The binder covers a mostly helical surface of the bacterial transcriptional repressor NrdR, where patches of nonpolar side chains lie among charged residues and stretches of exposed backbone. It is a minibinder of 63 residues, and it meets this surface with two helices.

Target sequence: MIQDLEVAIMTLYMVCPYCNKEETNVIDSRKNNEGNSIRRRRECPKCDLRFTTYEKADIGLMVQKRSGEIQEFDYEKLYKGIENAFGGLDINDKKLKTLVDNVHNEIKSNGNKVKTELIGETVLSHLKETNKVAYLRFASVYKEFSDASDFEKEVAEL

Starting binder sequence: GLYERVKRRFIELFRELEEAFKRAETPAGKRELARTARRFYEYLKANLPPVREVMRDLLDFLE

Structure prediction before any mutation:
């Protein structure tokens, strides 16, 4: 039976971050509570130091900009953009992260390539349900209202 | 600088909107909200380039 060779072929190598030994050993693996991340404890056979790695699925999410340009999705840009909508408002870090993660998950549900317009509309939708002032901050530059009465109407509906 | 002054005034207008929303349950409060919204819009239109810079992280992601 060649099961030992198949296991060795499937073994993932990770460079030691301390001494650059090219291969390190996995000594423990655990899933998080959601089952969407694997935490691995690793040990270097050269220097005997230990470290942890995390594995998550990466769908290779790409964004088509209004120019037609294709860019990799940038989670930190999304986070900072949403955080900016709350500038000067109190929001705790956990609530902010949950909001950003909810937006991110909704975007991913559309596949691995999305138009930037989908991202903007998704953020607006979640902000509207979360905080009407943050919503207006984002909308004031995103929606390009044509005159003051259009903007007043938007405000009145909140 | 110029952008810091625009940033401060833009934030002040949002705080005025926030207070106006709190009082917008009466007819007088709703009229105040409408007036505050118009002032905010007029400021935004007059200062769009520096306002877009304040919101740059969000706009970079969307454009």
């Amino acid at each position: 039976m060649i099961q030992d060779l198949e296991v060795a072929i499937m073994t993932l190598y990770m460079v030691c971050p301390y001494c650059n030994k090219e291969e390190t050993n996995v000594i423990d693996s655990r899933k998080n509570n959601e089952g969407n991340s694997i935490r691995r404890r690793r040990e270097c056979p050269k220097c005997d130091l230990r470290f942890t790695t995390y594995e998550k699925a990466d769908i290779g999410l790409m964004v088509q900009k209004r120019s037609g340009e294709i860019q990799e999705f940038d989670y930190e840009k999304l986070y900072k953009g949403i955080e900016n909508a709350f500038g000067g408002l109190d929001i705790n870090d956990k609530k902010l992260k949950t909001l950003v993660d909810n937006v991110h998950n909704e975007i991913k549900s559309n596949g691995n390539k999305v138009k930037t317009e989908l991202i903007g509309e998704t953020v607006l939708s979640h902000l509207k349900e979360t905080n009407k002032v943050a919503y207006l901050r984002f909308a004031s530059v995103y929606k390009e209202f044509s005159d003051a009465s259009d903007f007043e109407k938007e405000v009145a509906e909140l | 600088g110029l952008y810091e002054r625009v940033k401060r005034r833009f934030i002040e207008l949002f705080r005025e909107l926030e207070e106006a929303f709190k009082r917008a349950e009466t007819p007088a409060g709703k009229r105040e909200l409408a007036r505050t919204a118009r002032r905010f819009y007029e400021y935004l239109k007059a200062n769009l380039p520096p306002v877009r810079e304040v919101m740059r992280d969000l706009l970079d992601f969307l454009e």

Every complex described here is a computed model, so each outcome is a prediction rather than a measurement. Each candidate makes one swap in the working design, the highest-ranked binder up to that point, and is compared with it.

## Candidate 1: Phe21Gly

Q: Phe21, in the binder's first helix, nestles among the target's Lys132, Val133, Leu136, Val155 and Leu158. What happens when it becomes glycine?

A: Predicted binding is weaker, and the starting design stays. The complex cannot be modeled with confidence. Glycine probably leaves this largely nonpolar patch uncovered, and its flexibility may also loosen the helix.

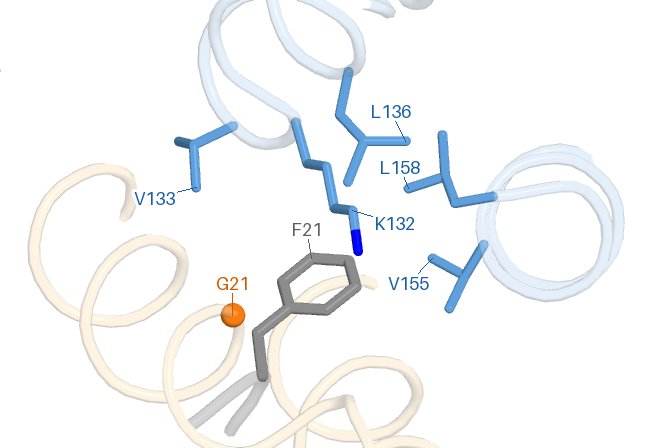
Phe21Gly, with the old side chain in gray, the new residue in orange, and the target's Lys132, Val133, Leu136, Val155 and Leu158 in blue. In every panel, a dashed line is a polar contact in that particular model; a bond that most other predictions lack is treated as absent in the text.

## Candidate 2: Tyr41Ile

Q: Tyr41, in the binder's second helix, hydrogen-bonds to the target backbone at Phe145, Ser146 and Asp147, and also touches Ala148 and Phe151. How does isoleucine compare?

A: It ranks lower and is dropped. No reliable binding geometry emerges. Isoleucine has neither a hydroxyl nor a broad ring, so it likely gives up both hydrogen bonding and packing.

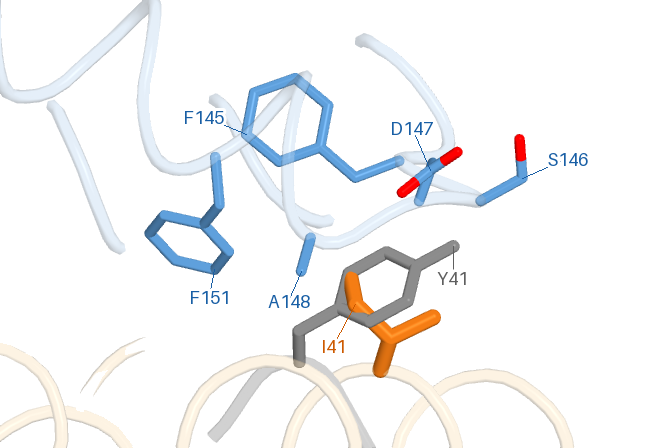
Tyr41Ile beside the target's Phe145, Ser146, Asp147, Ala148 and Phe151.

## Candidate 3: Glu63Tyr

Q: The binder's terminal residue, Glu63, shares a backbone-to-backbone hydrogen bond with the target's Arg66. What does tyrosine do here?

A: The swap is predicted to be deleterious, so glutamate stays. The binder's placement becomes uncertain. Tyrosine could make the same backbone bond, so that contact does not explain the result.

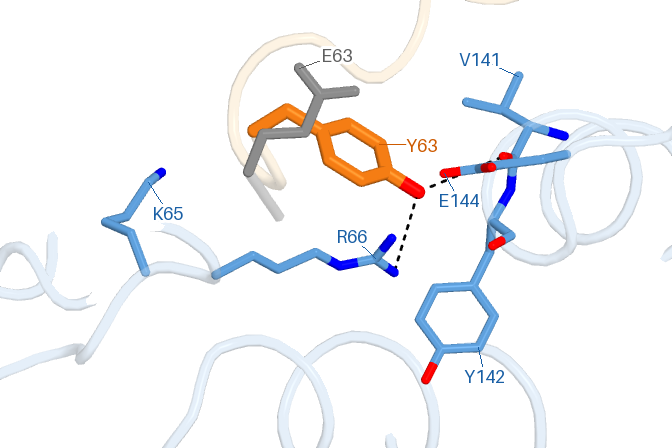
Glu63Tyr near the target's Lys65, Arg66, Tyr142 and Glu144.

## Candidate 4: Glu63Trp

Q: And if Glu63, with its backbone link to the target's Arg66, becomes tryptophan?

A: This candidate also ranks lower and is set aside, again without a dependable model. Both rings may be too bulky, or the negative charge may be useful near the target's Lys65 and Arg66.

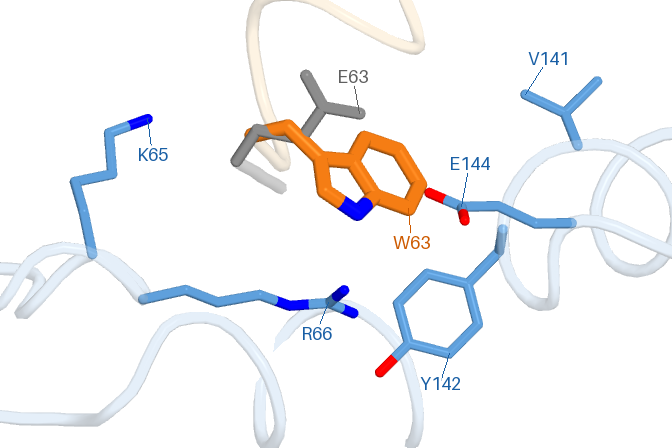
Glu63Trp near the target's Lys65, Arg66, Tyr142 and Glu144.

## Candidate 5: Arg38Ala

Q: Arg38, in the binder's second helix, rests against the target's Ala148 and forms a salt bridge with Glu152. What follows from a swap to alanine?

A: Predicted binding weakens, and arginine is kept. The variant has no clear bound position. A methyl group cannot pair with glutamate, which makes the missing charge and reach a likely cause.

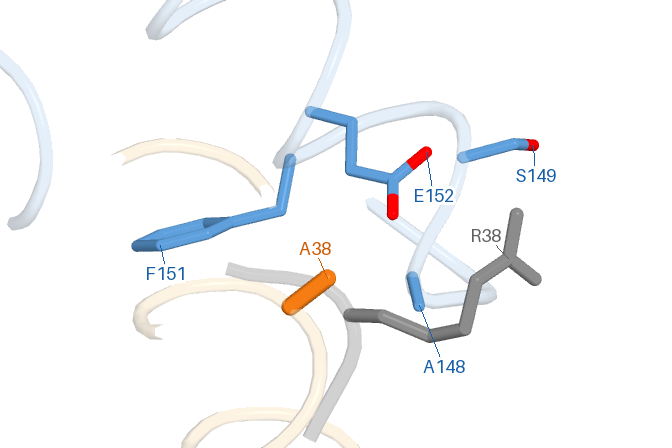
Arg38Ala with the target's Ala148, Ser149, Phe151 and Glu152.

## Candidate 6: Tyr41Leu

Q: The binder's Tyr41 bonds to the target's loop backbone and leans on Phe151. How does leucine fare in its place?

A: Leucine is predicted to be deleterious and is not adopted. As with isoleucine, the modeled complex is unreliable. Together, the two swaps suggest that being hydrophobic is not enough at this position.

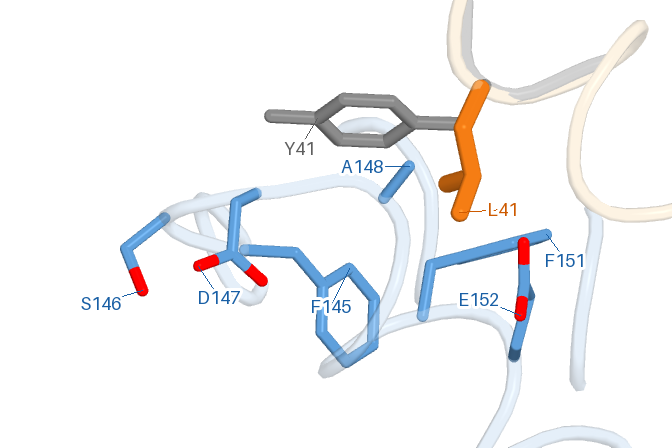
Tyr41Leu laid onto the earlier design's pose, beside the target's Phe145, Ser146, Asp147 and Phe151.

## Candidate 7: Phe61Gln

Q: Near the end of the binder's second helix, Phe61 touches the target's Phe73, Lys77, Leu78 and Ile119, while its backbone bonds to Lys65. What does glutamine change?

A: The swap is predicted to be neutral, so phenylalanine remains. Gln61 still touches Phe73 and Lys77, loses the other contacts, and hydrogen-bonds to the target's Asp74 backbone. Elsewhere, the binder's Arg52 gains a salt bridge with the target's Glu144. New polar contacts may offset the lost packing.

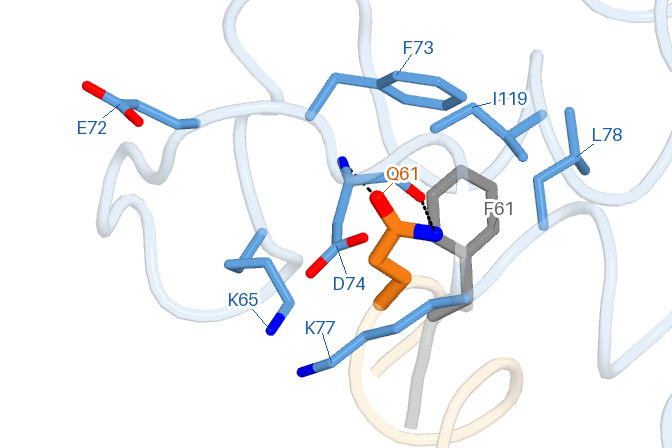
Phe61Gln among the target's Phe73, Asp74, Lys77, Leu78 and Ile119.

## Candidate 8: Ala34Ile

Q: Ala34, in the binder's second helix, only grazes the target's Glu152. What is the effect of isoleucine?

A: The candidate ranks about level and is not carried forward. Ile34 reaches the target's Glu152 and Ala156, but this extra contact apparently adds little.

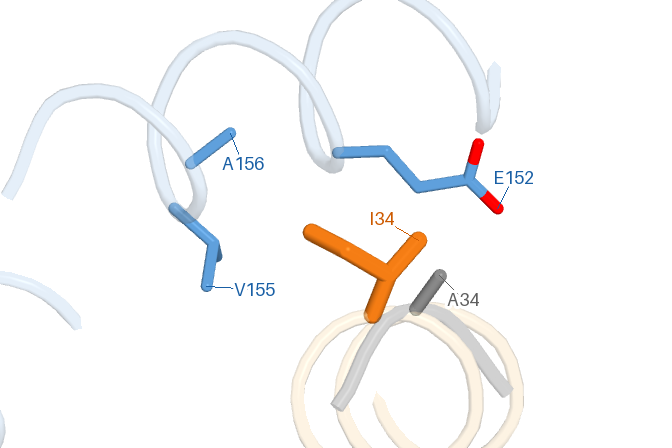
Ala34Ile beside the target's Glu152, Val155 and Ala156.

## Candidate 9: Ala34Lys

Q: What if the same Ala34, just within reach of the target's Glu152, becomes lysine?

A: Predicted binding is about the same, and alanine stays. Lys34 lies against Glu152 without forming a salt bridge. The position seems tolerant, and neighboring opposite charges do not necessarily pair.

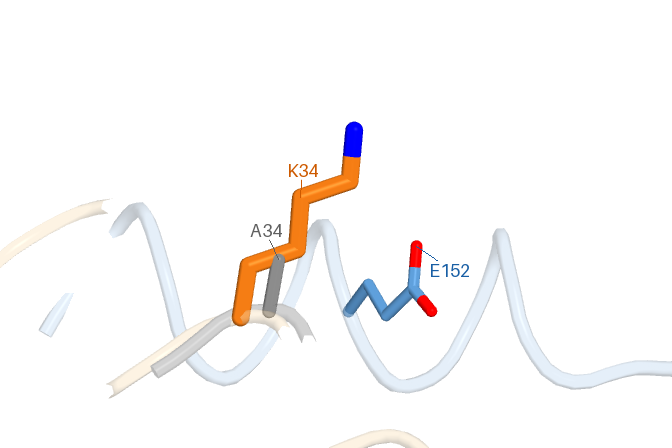
Ala34Lys next to the target's Glu152.

## Candidate 10: Ile11Asp

Q: Ile11, in the binder's first helix, has no consistent contact with the target. What happens with aspartate?

A: Predicted binding is far stronger, and this becomes the working design. Asp11 forms a salt bridge with the target's Arg137, which the binder's Phe10 now touches too, while Tyr41 loses its bond to the target's Ser146. The gain plausibly comes from replacing an idle nonpolar side chain with a charged partner for Arg137.

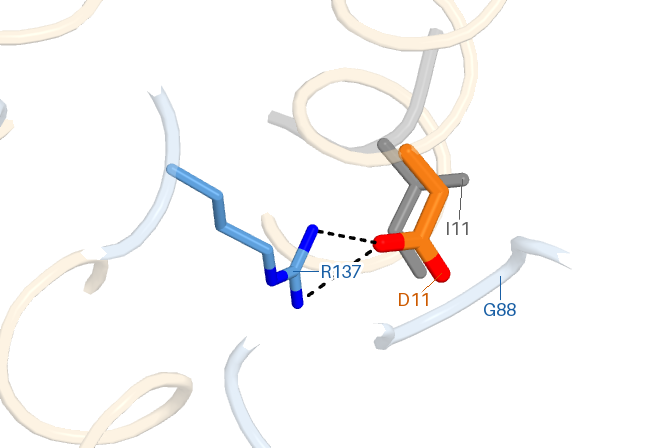
Ile11Asp with the target's Gly88 and Arg137.

## Candidate 11: Leu62Tyr

Q: The binder's Leu62 closes the second helix, touching the target's Ile119, Phe138 and Tyr142 and bonding through its backbone to Thr116. How does tyrosine compare?

A: It ranks far lower, so leucine is retained. The binder can no longer be placed reliably. A longer, rigid side chain with a polar tip probably fits this nonpolar pocket poorly.

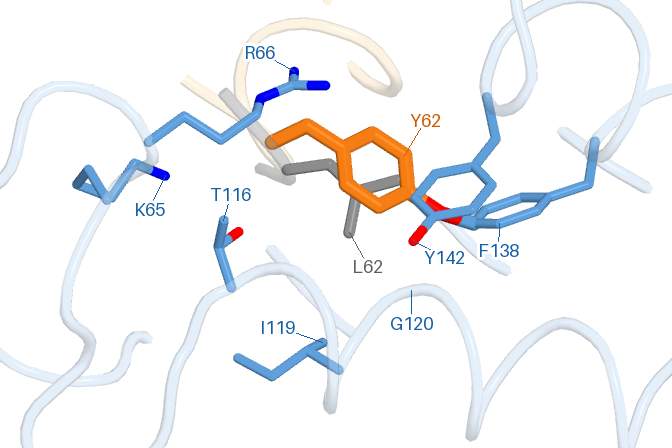
Leu62Tyr among the target's Thr116, Ile119, Phe138 and Tyr142.

## Candidate 12: Leu58Pro

Q: Leu58, in the binder's second helix, contacts the target's Gly81, Asn84 and Phe138, with a backbone hydrogen bond to Asn84. What does proline do?

A: The swap is predicted to be strongly deleterious and is discarded. There is no trustworthy structure to inspect. Proline lacks the amide hydrogen that a helix relies on, so it likely distorts the helix as well as removing leucine's packing.

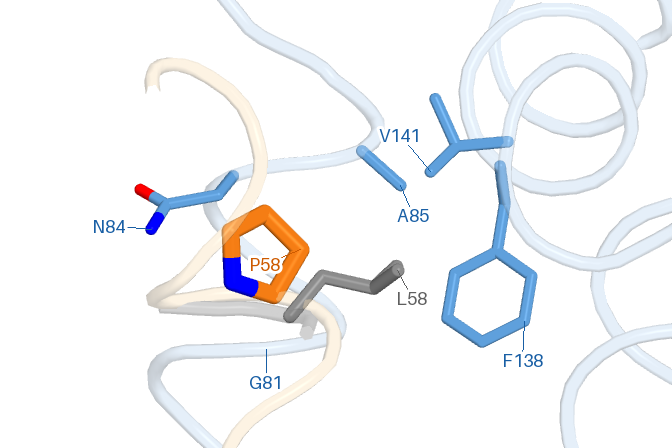
Leu58Pro beside the target's Gly81, Asn84, Ala85 and Phe138.

## Candidate 13: Arg38Ile

Q: The binder's Arg38 still touches the target's Ala148 and pairs with Glu152. What if it becomes isoleucine?

A: Predicted binding is far weaker, and arginine stays. The bound arrangement is uncertain. Since neither alanine nor the larger isoleucine substitutes, the salt bridge probably matters more than nonpolar bulk.

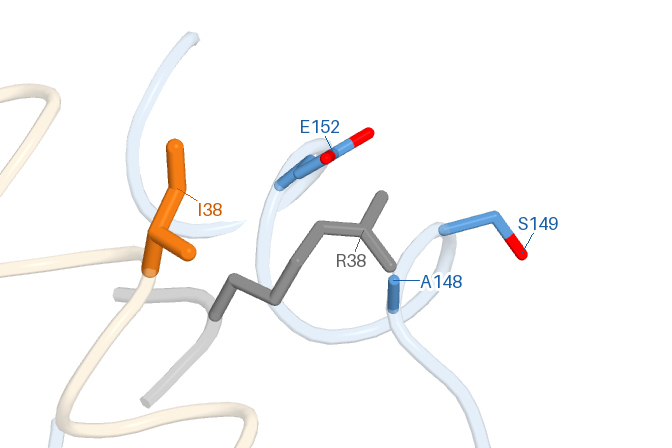
Arg38Ile with the target's Ala148, Ser149 and Glu152.

## Candidate 14: Val54Asn

Q: Val54, in the binder's second helix, hydrogen-bonds through its backbone to the target's Asn84. How does asparagine fare?

A: The candidate ranks far lower and is dropped. It yields no convincing complex, and a backbone contact alone does not explain why. Asparagine is a poor helix former and may unsettle the binder's own fold.

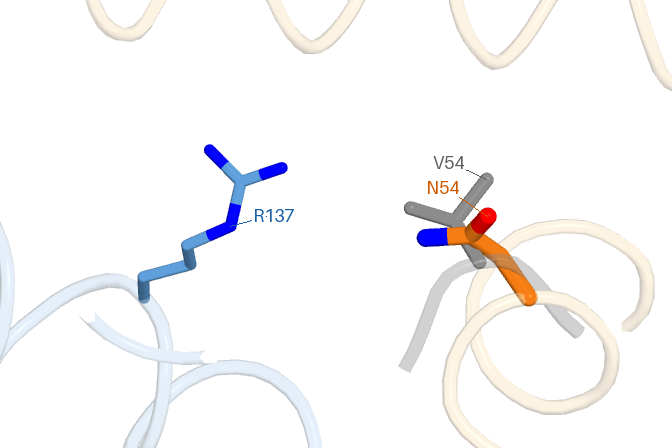
Val54Asn near the target's Arg137.

## Candidate 15: Phe21Trp

Q: The binder's Phe21 covers the target's Lys132, Val133, Leu136, Val155 and Leu158. What changes with tryptophan?

A: Predicted binding is weaker, so phenylalanine remains. Trp21 keeps those neighbors and adds a hydrogen bond to the Val155 backbone. However, the binder's Phe10 and Phe40 lose touch with the target's Arg137 and Ser140, respectively. Taken with the glycine result, this suggests a site that wants filling but has a size limit.

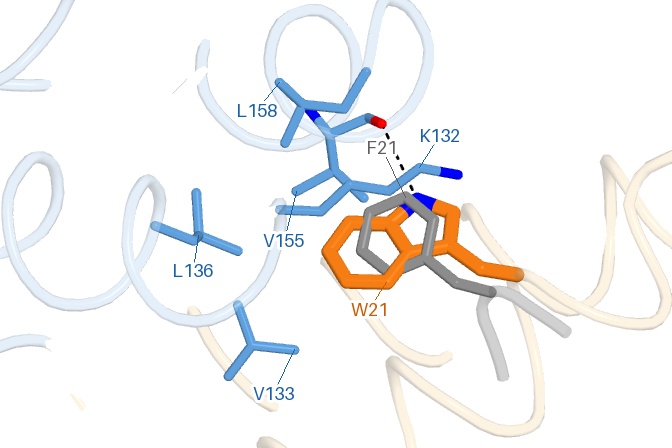
Phe21Trp among the target's Lys132, Val133, Leu136, Val155 and Leu158.

## Candidate 16: Leu33Trp

Q: Leu33, early in the binder's second helix, rests on the target's Val155. What is the effect of tryptophan?

A: It is predicted to be deleterious and is not kept. Trp33 touches the target's Leu136 and Val155, while the binder's Phe21 loses both, along with Leu158. The large ring seems to crowd out Phe21, a cost that new contacts from the binder's Phe14 apparently do not repay.

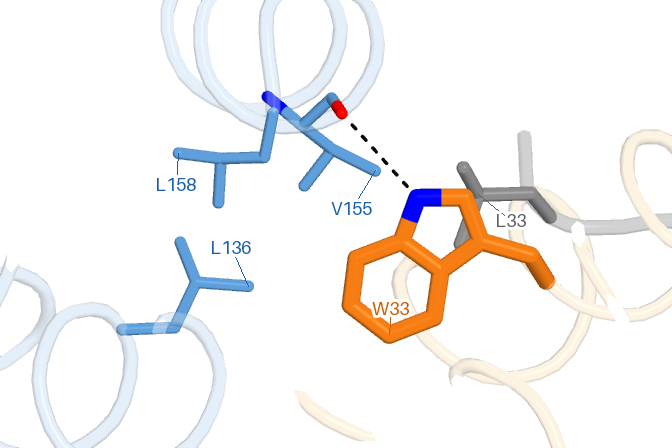
Leu33Trp beside the target's Leu136, Val155 and Leu158.

## Candidate 17: Phe61Leu

Q: The binder's Phe61 sits against the target's Phe73, Lys77, Leu78 and Ile119, its backbone bonded to Lys65. How does leucine compare?

A: It ranks higher and joins Asp11 in the working design. Leu61 keeps Leu78, Ile119 and the Lys65 bond, and adds a backbone hydrogen bond to the target's Thr116. The binder's Glu63 also regains its backbone bond with the target's Arg66. A smaller nonpolar side chain may let the end of the helix settle closer.

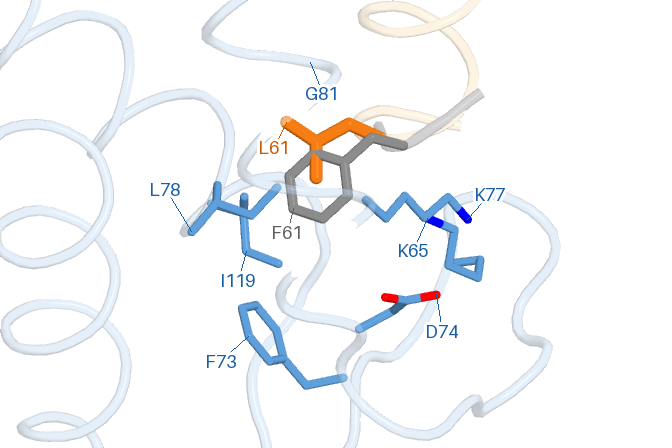
Phe61Leu among the target's Lys65, Phe73, Lys77, Leu78 and Ile119.

## Candidate 18: Leu33Ile

Q: What happens when the binder's Leu33, in contact with the target's Val155, becomes its isomer isoleucine?

A: Predicted binding weakens, and leucine stays. Ile33 only brushes Val155, and the binder's Phe21 loses that contact. As with tryptophan, a different shape here appears to disturb how positions 21 and 33 share the patch.

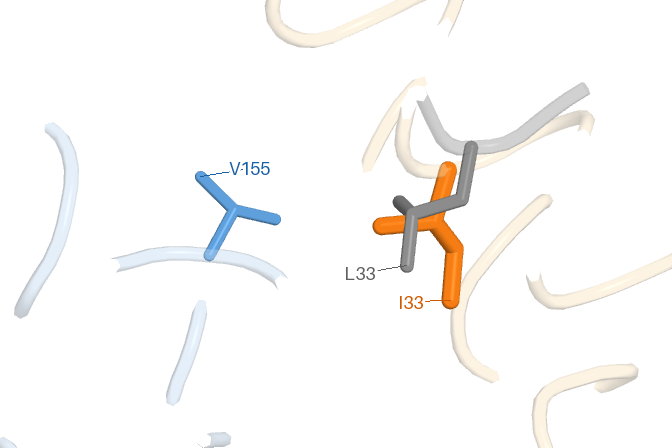
Leu33Ile next to the target's Val155.

## Candidate 19: Leu44Val

Q: Leu44, midway along the binder's second helix, touches the target's Ser140. What does valine do?

A: The swap is predicted to be beneficial and is carried forward. Val44 still touches Ser140, so the local contact does not explain the gain. Elsewhere, the binder's Phe14 trades the target's Leu136 for Phe86 and Leu89, and its Leu17 takes up Leu136, while its Leu58 and Leu59 leave the target's Val141. The shorter side chain may allow the helices to reseat.

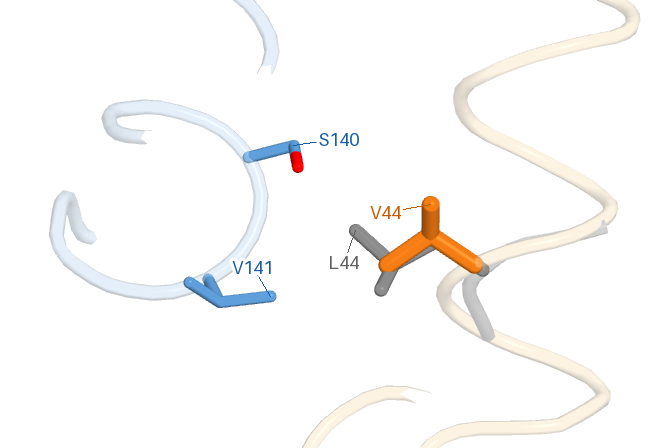
Leu44Val beside the target's Ser140 and Val141.

## The resulting design

The best design overall carries Ile11Asp, Leu44Val and Phe61Leu. It ranks far higher than the start, and its interface is predicted with confidence.

Final binder sequence: GLYERVKRRFDELFRELEEAFKRAETPAGKRELARTARRFYEYVKANLPPVREVMRDLLDLLE

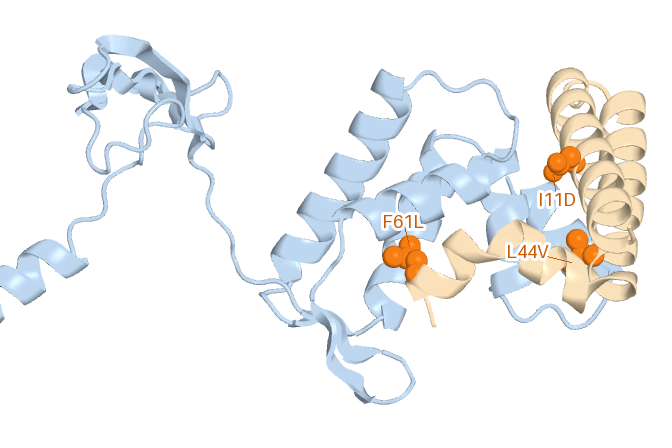
The whole final complex, with the target in pale blue, the binder in pale orange, and the side chains from Ile11Asp, Leu44Val and Phe61Leu as orange spheres.

## What NrdR wants from a binder

The predictions favor charged partners for the target's Arg137 and Glu152, supplied by aspartate at binder position 11 and arginine at 38. They also favor tyrosine at 41, which offers both a ring for packing and a hydroxyl for the target's loop backbone.

At the nonpolar sites, fit appears to count for more than size. The binder's Phe21 and Leu33 together cover the patch around the target's Val155, while leucines at 58, 61 and 62 fill the surface around the target's Leu78, Ile119 and Phe138. Valine is preferred to leucine at binder position 44, and position 34 tolerates both isoleucine and lysine.

The models argue against stripping the side chain from binder position 21, removing the charge at 38, or putting an aliphatic residue at 41. They also disfavor asparagine at 54 and proline at 58 within the helix, isoleucine at 33, and larger aromatic residues at 21, 33, 62 and 63, even where the added bulk makes new contacts of its own.